Scientist: The target is the CID domain of human Regulation of nuclear pre-mRNA domain-containing protein 1A: SAFSEAALEKKLSELSNSQQSVQTLSLWLIHHRKHSRPIVTVWERELRKAKPNRKLTFLYLANDVIQNSKRKGPEFTKDFAPVIVEAFKHVSSETDESCKKHLGRVLSIWEERSVYENDVLEQLKQALYGDK

The starting design is a 93-residue minibinder: NYLTADEFGADFDEDLREFYARIFNSLFNEALSQLGLYELGKDYSTEEALSILRKLAKEINKTVKFDDTEEFLDYLFDMPAKEFLSLVFKVIN

The two are predicted to dock like this:
């Protein structure tokens, strides 16, 4: 069926932390990349509602979509940018040290691959590791 | 114009062909995972995956018509795992 916000909500509720589950939903989102704005909006809303043990998986999904959509167009990189720093801060505040290590690895990869410019990367590092 | 099974992938560039092959492999392995059939998992090559997609399109087109490739892929994304695998194994054999 065509894209709808309800369809995305359902797929997010069924998302598991397996690589296969994340990859499959990521491909569906990239297939519908013309709808990137409502996709990011629903993703952020559902992230905030999700139980803490599922929030890391939402960030893995965003990571997969952002990185794998780059060759198809700038829509997801652009539309995630205004929400991704606060999303990292939100997940970091609700999770343990193991989760923070996983997110730190994501940031290292983003830095290596120049996924975002340095100012966004520094904000992400501040969001994840906090001010001390 | 309408999508025909014989023409799936004919006009795709290599990046698009690889993308659709990834969609097939992901749907295939996700469906296996949902049914606990992990031992049947595999990644088909781009040419194999596109060949299977063409056969799936031909089989499904017997009862459902699509305006384009995007509608066809949406149909596959929404198909229940058991139905999807049944069709895949039917067209592979």
């Amino acid at each position: 069926s065509a894209f709808s916000e309800a369809a995305l909500e359902k797929k997010l509720s069924e998302l598991s932390n397996s690589q296969q589950s994340v990859q499959t939903l990521s491909l569906w989102l990239i297939h519908h990349r013309k709808h990137s704005r409502p996709i990011v909006t629903v993703w952020e809303r559902e992230l905030r509602k999700a139980k803490p043990n599922r929030k890391l998986t939402f960030l893995y999904l965003a990571n997969d979509v952002i990185q794998n959509s780059k060759r198809k167009g700038p829509e997801f990189t652009k539309d995630f940018a205004p929400v991704i720093v606060e999303a990292f801060k939100h997940v970091s505040s609700e999770t343990d040290e193991s989760c923070k290590k996983h997110l730190g690895r994501v940031l290292s990869i983003w830095e290596e691959r120049s996924v975002y410019e340095n100012d966004v990367l520094e904000q992400l590092k501040q969001a994840l590791y906090g001010d001390k | 114009n309408y999508l025909t099974a014989d023409e799936f992938g004919a006009d795709f560039d290599e990046d698009l062909r690889e993308f659709y092959a990834r969609i097939f492999n992901s749907l295939f392995n996700e469906a296996l995972s949902q049914l606990g059939l992990y031992e049947l998992g595999k990644d088909y090559s781009t040419e194999e995956a596109l060949s299977i997609l063409r056969k799936l399109a031909k089989e499904i087109n017997k009862t459902v018509k699509f305006d384009d490739t995007e509608e066809f892929l949406d149909y596959l994304f929404d198909m229940p795992a058991k139905e999807f695998l049944s069709l895949v194994f039917k067209v592979i054999n």

Where does it sit?

Colleague: Its first and third helices lie against a mostly helical site. From helix 1, Phe19 and Ile23 cover target Leu27, while Ser26, Asn29 and Glu30 gather around target Gln20 and Thr24. From helix 3, Phe77 meets target Leu27, Trp28 and His31, and nearby acidic residues reach target His31, His32 and Ser1. All structures and outcomes here are computed predictions, with no laboratory measurement behind them.

Scientist: If we introduce Ser26Trp + Asn29His into the binder, what happens to binding?

Colleague: Predicted binding decreases sharply. Binder Ser26 originally hydrogen-bonds to target Gln20 and Thr24, and Asn29 rests against that glutamine. The mutant has no reliable placement. Tryptophan may be too bulky for so close an approach, but the two effects cannot be separated.

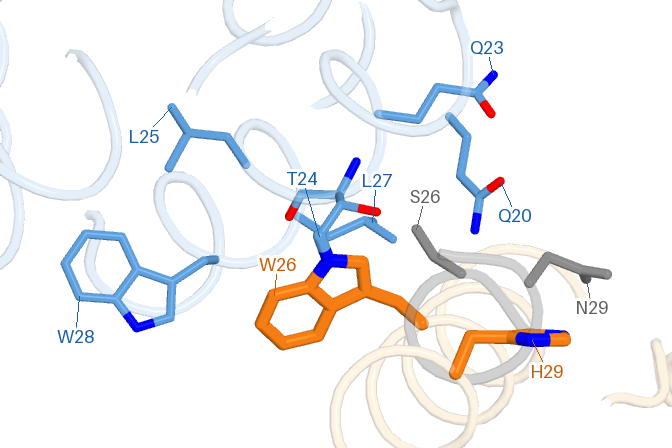
Ser26Trp + Asn29His near target Gln20 and Thr24, with old side chains gray, new ones orange and target residues blue. Dashes in these pictures mark polar contacts in a single prediction; the discussion ignores those that don't recur across predictions.

Scientist: Does Arg22Leu + Phe77Arg weaken or strengthen the grip?

Colleague: It greatly weakens the modelled grip, and no convincing complex forms. Binder Arg22 only grazes the target, whereas Phe77 covers a largely hydrophobic patch. Putting a charge on that patch is plausibly the greater cost.

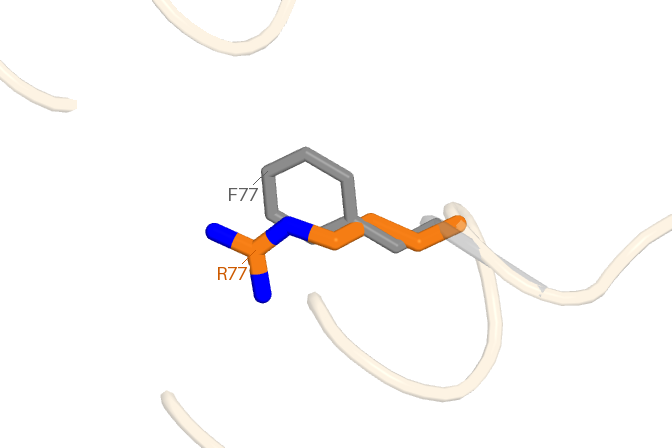
Phe77Arg, with the old binder overlaid on the new pose and no target residue close enough to draw.

Scientist: Good or bad for binding: Leu27Ser + Glu30Thr?

Colleague: Very bad, by prediction. The binder's own Leu27 just brushes target Thr24, while Glu30 lies against target Gln20 and Thr24. With both replaced, the docking becomes uncertain. The leucine might support the binder's fold, which its target contacts would not reveal.

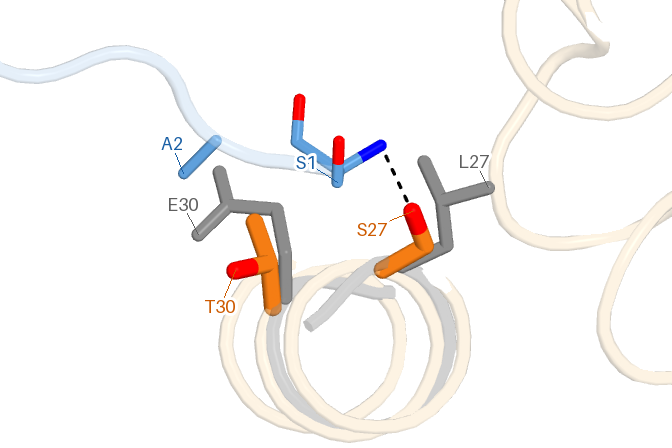
Leu27Ser + Glu30Thr near target Ser1 and Ala2, with the old binder overlaid on the new pose.

Scientist: Say we make Glu30Thr alone. Gain, loss, or no real change?

Colleague: Probably a loss in predicted binding. Threonine hydrogen-bonds to target Thr24 but gives up glutamate's packing against Gln20 and Thr24, and the binder shifts. Covering this surface may matter more than adding a polar bond.

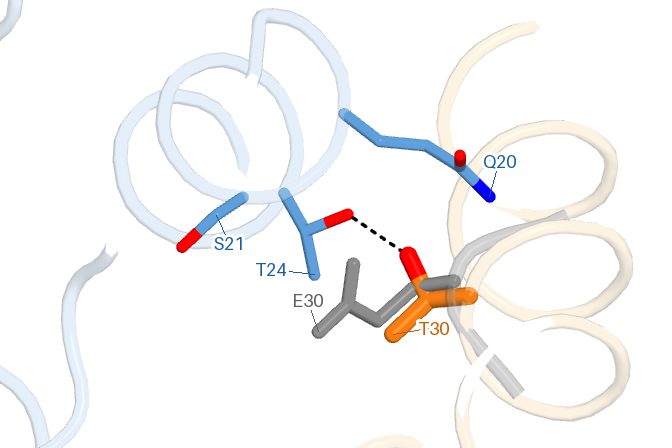
Glu30Thr beside target Gln20, Ser21 and Thr24.

Scientist: What happens to binding with Asp78Thr?

Colleague: It is expected to decrease. On helix 3, Asp78 hydrogen-bonds to both the side chain and backbone of target Ser1, while threonine holds no lasting contact. The binder moves, gaining salt bridges to target Arg71, but its Asp74 and Phe77 lose contacts with target His31. The carboxylate seems to help anchor this helix.

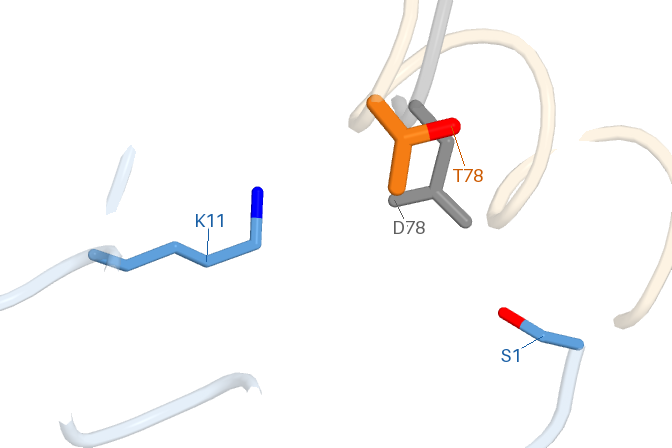
Asp78Thr beside target Ser1 and Lys11.

Scientist: Would Phe77Tyr + Asp78Ser tighten or loosen the hold?

Colleague: Loosen it severely in the prediction, leaving no dependable pose. The pair removes that same carboxylate and adds a hydroxyl to the ring facing target Leu27, Trp28 and His31. Either could contribute.

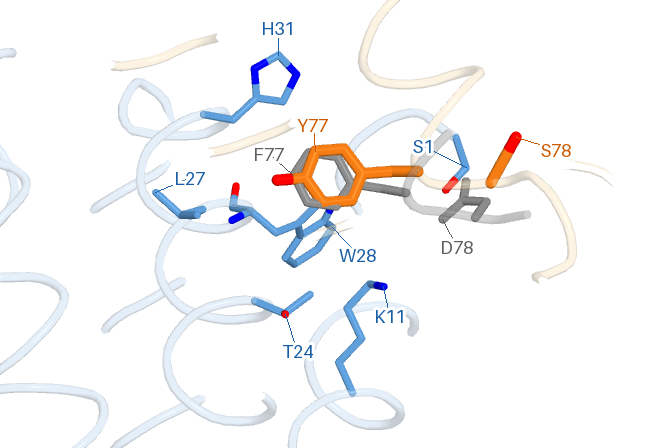
Phe77Tyr + Asp78Ser among target Ser1, Leu27, Trp28 and His31.

Scientist: Is Ser26Ala good or bad?

Colleague: Neither, as computed binding is about the same. Alanine loses serine's side-chain hydrogen bonds but keeps a backbone bond to target Thr24. Elsewhere, binder Tyr2 picks up target Leu56 and His102. The hydroxyl looks dispensable, and the starting design remains the running best.

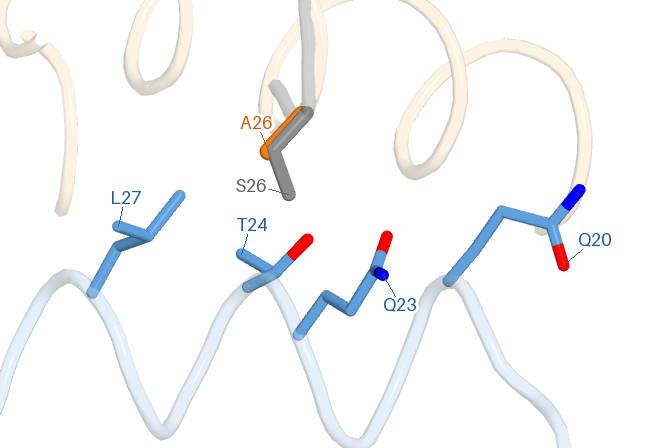
Ser26Ala beside target Gln20 and Thr24.

Scientist: Suppose we put in Glu30Leu. Gain or loss?

Colleague: A predicted gain, and this becomes the running best. Leucine covers target Gln20 and Thr24 as glutamate does, presumably suiting their carbon atoms without the cost of partly burying a charge. The pose adjusts: binder Asp15 pairs with target Arg71 and Phe77 reaches target Thr24, although Asp74 loses its bond to target His31.

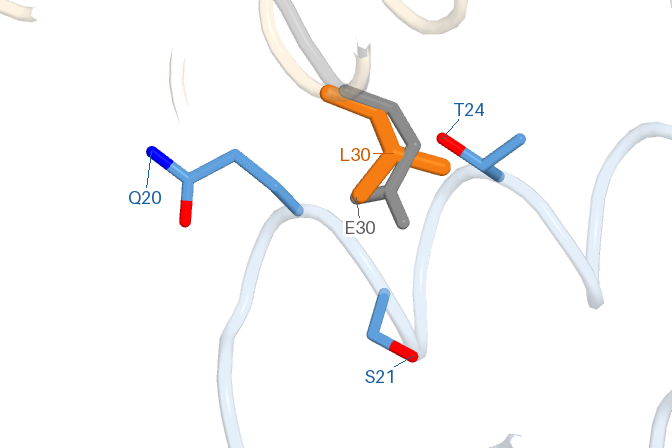
Glu30Leu beside target Gln20, Ser21 and Thr24.

Scientist: With Leu30 carried forward, what does Asp15Tyr + Asp74Tyr do to binding?

Colleague: Modelled binding drops steeply. Binder Asp15 has its salt bridge to target Arg71, and Asp74 a hydrogen bond to target His32. With two tyrosines, no trustworthy arrangement emerges. Lost charge or added bulk on either helix could be responsible.

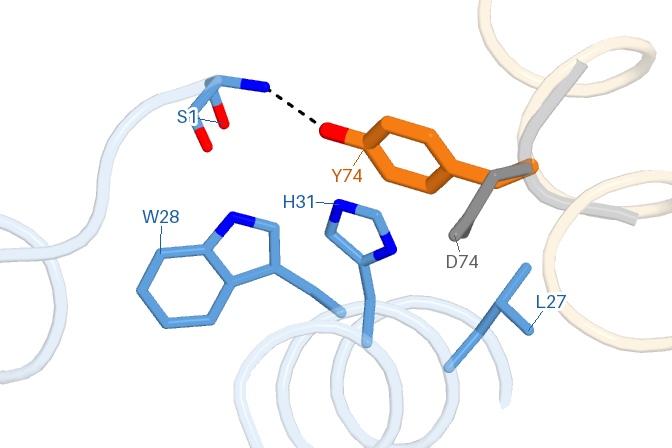
Asp74Tyr near target Ser1, Trp28 and His31, with the old binder overlaid on the new pose.

Scientist: Does Asp15Tyr + Ser26Leu strengthen or weaken the grip?

Colleague: It is predicted to weaken it greatly, and the binder finds no clear seat. The acid facing target Arg71 is gone again, and leucine may crowd target Thr24 where serine fits closely. Neither mutation appears alone, so their shares are unknown.

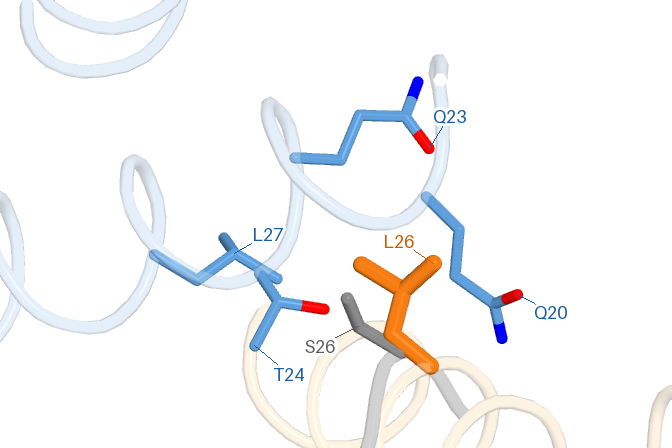
Ser26Leu beside target Gln20, Gln23, Thr24 and Leu27.

Scientist: Good or bad: Leu16Glu + Glu18Arg?

Colleague: Good for predicted binding, and both join the running best. On helix 1, position 16 only skims target Lys72 before and after. Binder Glu18 has no stable partner, while Arg18 sits near target Arg71, where like charges would ordinarily repel. The contacts don't explain this improvement.

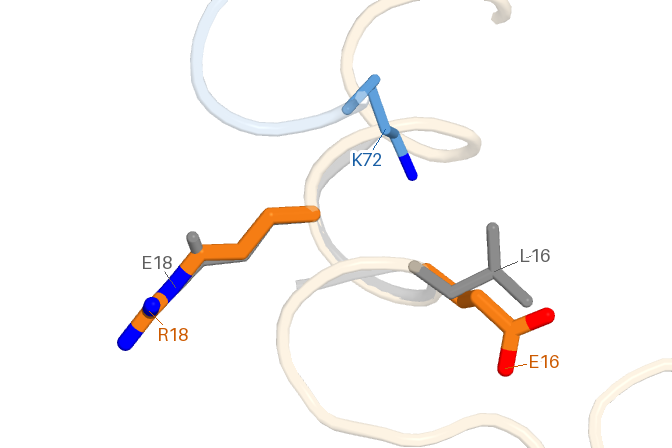
Leu16Glu + Glu18Arg with target Lys72.

Scientist: Say we add Ser26Ala + Ile52Ser. Gain, loss, or no real change?

Colleague: No real change is predicted, so neither is kept. Binder Ala26 nestles against target Thr24 and retains the backbone bond, again suggesting that a small residue suffices. Position 52, on helix 2, has no persistent target contact in either form.

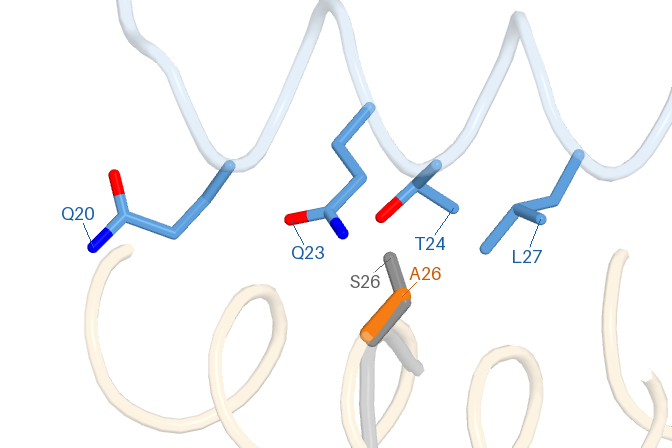
Ser26Ala near target Gln23, Thr24 and Leu27.

Scientist: What happens if we introduce Phe77Trp?

Colleague: Computed binding decreases a great deal. Tryptophan still meets target Leu27, Trp28 and His31 but loses Thr24. Binder Glu70 also trades its backbone bond to target His31 for a salt bridge with target Lys34. The patch apparently selects for shape, and the larger ring may seat helix 3 less well.

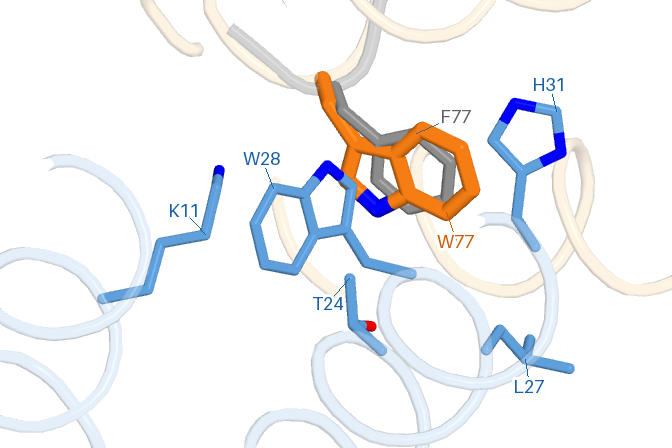
Phe77Trp among target Thr24, Leu27, Trp28 and His31.

Scientist: Is the grip weaker or stronger with Ser33Glu + Glu70Ser?

Colleague: Stronger in the model, making this the running best. On helix 1, Glu33 reaches a hydrogen bond with target Ser18, where the shorter serine has no regular partner. On helix 3, Ser70 keeps the backbone bond to target His31 and adds one through its side chain. Binder Asn29 and Leu30 also gain packing against target Gln20 and Ser21, respectively. Either mutation, or both, could supply the benefit.

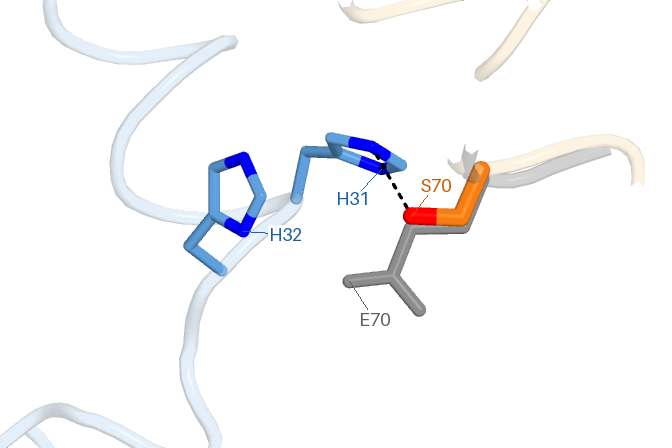
Glu70Ser beside target His31 and His32.

Scientist: Is Asn29Leu + Glu33Gln good or bad for binding?

Colleague: Neither, by prediction, so the running best stands. Leucine leans on target Gln20 as asparagine does, and glutamine preserves the bond to target Ser18. That suggests binder position 33 can do its job without a charge.

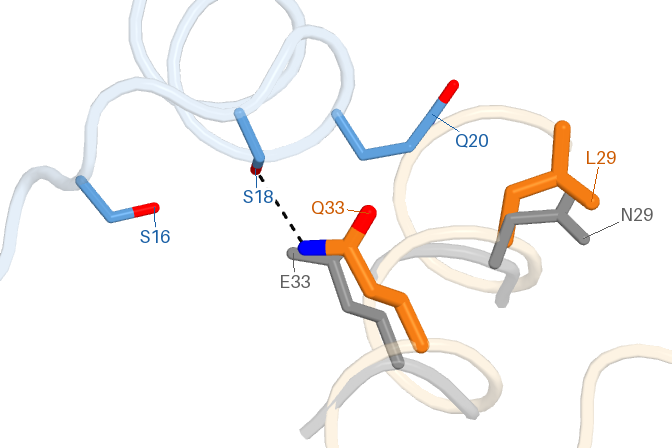
Asn29Leu + Glu33Gln near target Ser16, Ser18 and Gln20.

Scientist: And Leu30Ser + Phe77Met: gain, loss, or neither?

Colleague: A large computed loss. Binder Leu30 covers target Gln20, Ser21 and Thr24, which serine hardly reaches. Of Phe77's current target partners, Thr24, Leu27 and Trp28, methionine keeps only Trp28. Thinner packing on both helices is the likely cause.

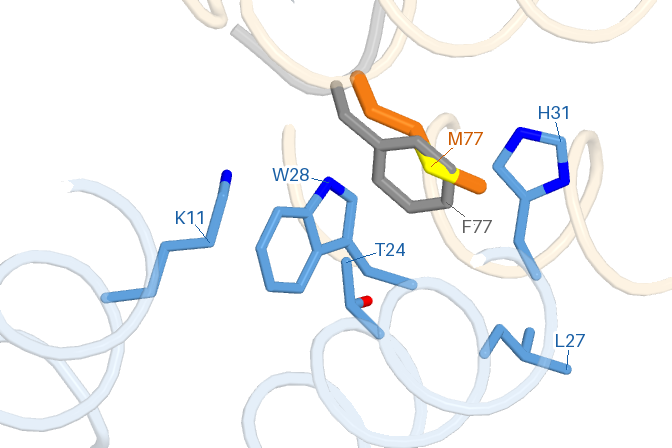
Phe77Met near target Thr24, Leu27 and Trp28.

Scientist: How does binding respond to Phe19Ser + Asp78Val?

Colleague: It is expected to fall sharply. Binder Phe19 spans target Leu27, Ile30, His31 and Lys72, whereas serine offers just a hydrogen bond to Lys72. Valine forfeits Asp78's bonds to target Ser1 and its salt bridge with target Lys11. Hydrophobic cover and a polar anchor disappear together, and both may matter.

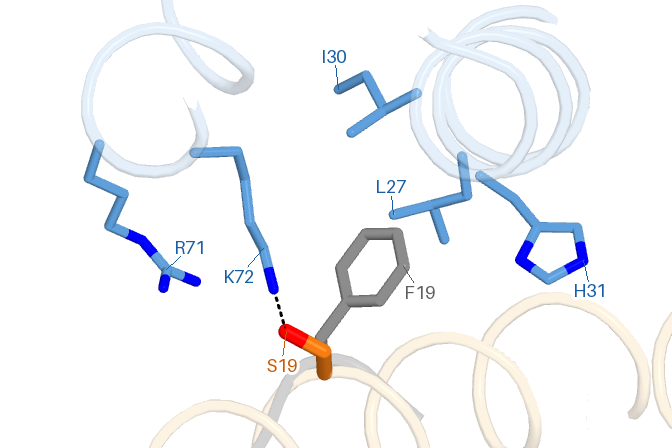
Phe19Ser among target Leu27, Ile30, His31 and Lys72.

Scientist: Would Asp74Ser + Asp78Thr strengthen or weaken the hold?

Colleague: The modelled hold is far weaker, with no credible docking. In the running best, Asp74 bonds to target Trp28 and His32, and Asp78 to target Ser1 and Lys11. Short, neutral hydroxyl side chains probably cannot reproduce that network.

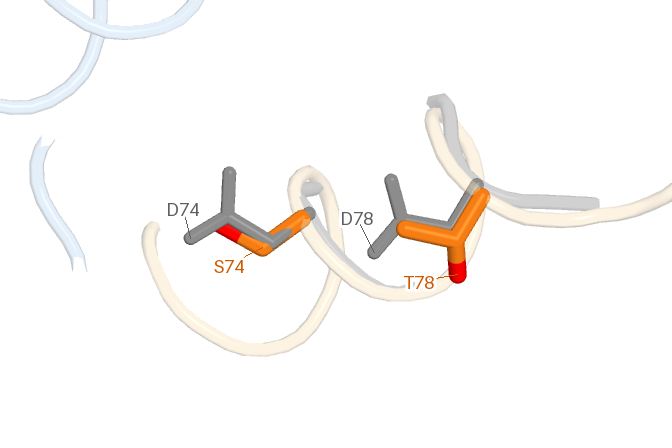
Asp74Ser + Asp78Thr, with the old binder overlaid on the new pose and no target residue close enough to draw.

Scientist: Which design comes out best overall?

Colleague: The one carrying Leu16Glu + Glu18Arg + Glu30Leu + Ser33Glu + Glu70Ser. It is predicted to bind far better than the start, with a confidently modelled interface.

Its sequence is: NYLTADEFGADFDEDERRFYARIFNSLFNLALEQLGLYELGKDYSTEEALSILRKLAKEINKTVKFDDTSEFLDYLFDMPAKEFLSLVFKVIN

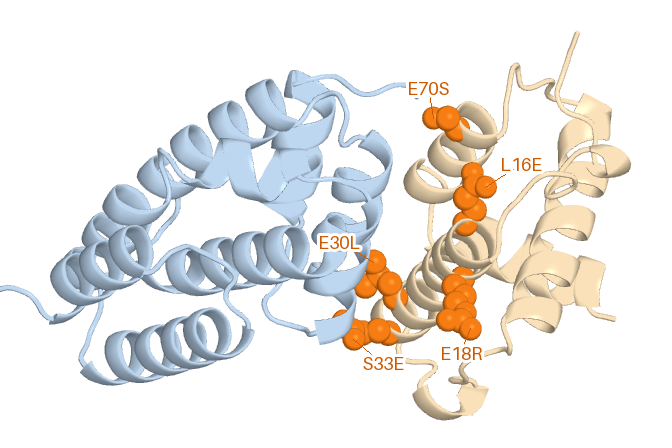
The final complex, with the target pale blue, the binder pale orange and side chains that differ from the start as orange spheres.

Scientist: So what does this target want from a binder?

Colleague: The predictions favor a well-fitted hydrophobic center. Binder Phe19, Ile23 and Phe77 surround target Leu27, Leu73 rests on target His31, and Leu30 covers target Gln20, Ser21 and Thr24. Phenylalanine is much preferred to tryptophan at 77, and leucine to glutamate at 30. Position 26 accepts a small residue, serine or alanine.

Around that center, they favor binder acids: Asp15 facing target Arg71, Asp74 facing Trp28 and His32, and Asp78 facing Ser1 and Lys11, though only Asp78 is tested alone. Glutamate or glutamine at binder position 33 reaches target Ser18, and serine at 70 bonds to target His31. Binder Glu16 and Arg18 are favored as a pair, for no evident reason.

The designs to avoid, as far as paired mutations can tell us, put bulk at 26, shrink the hydrophobic side chains at 19 or 30, replace Phe77, or strip away those aspartates.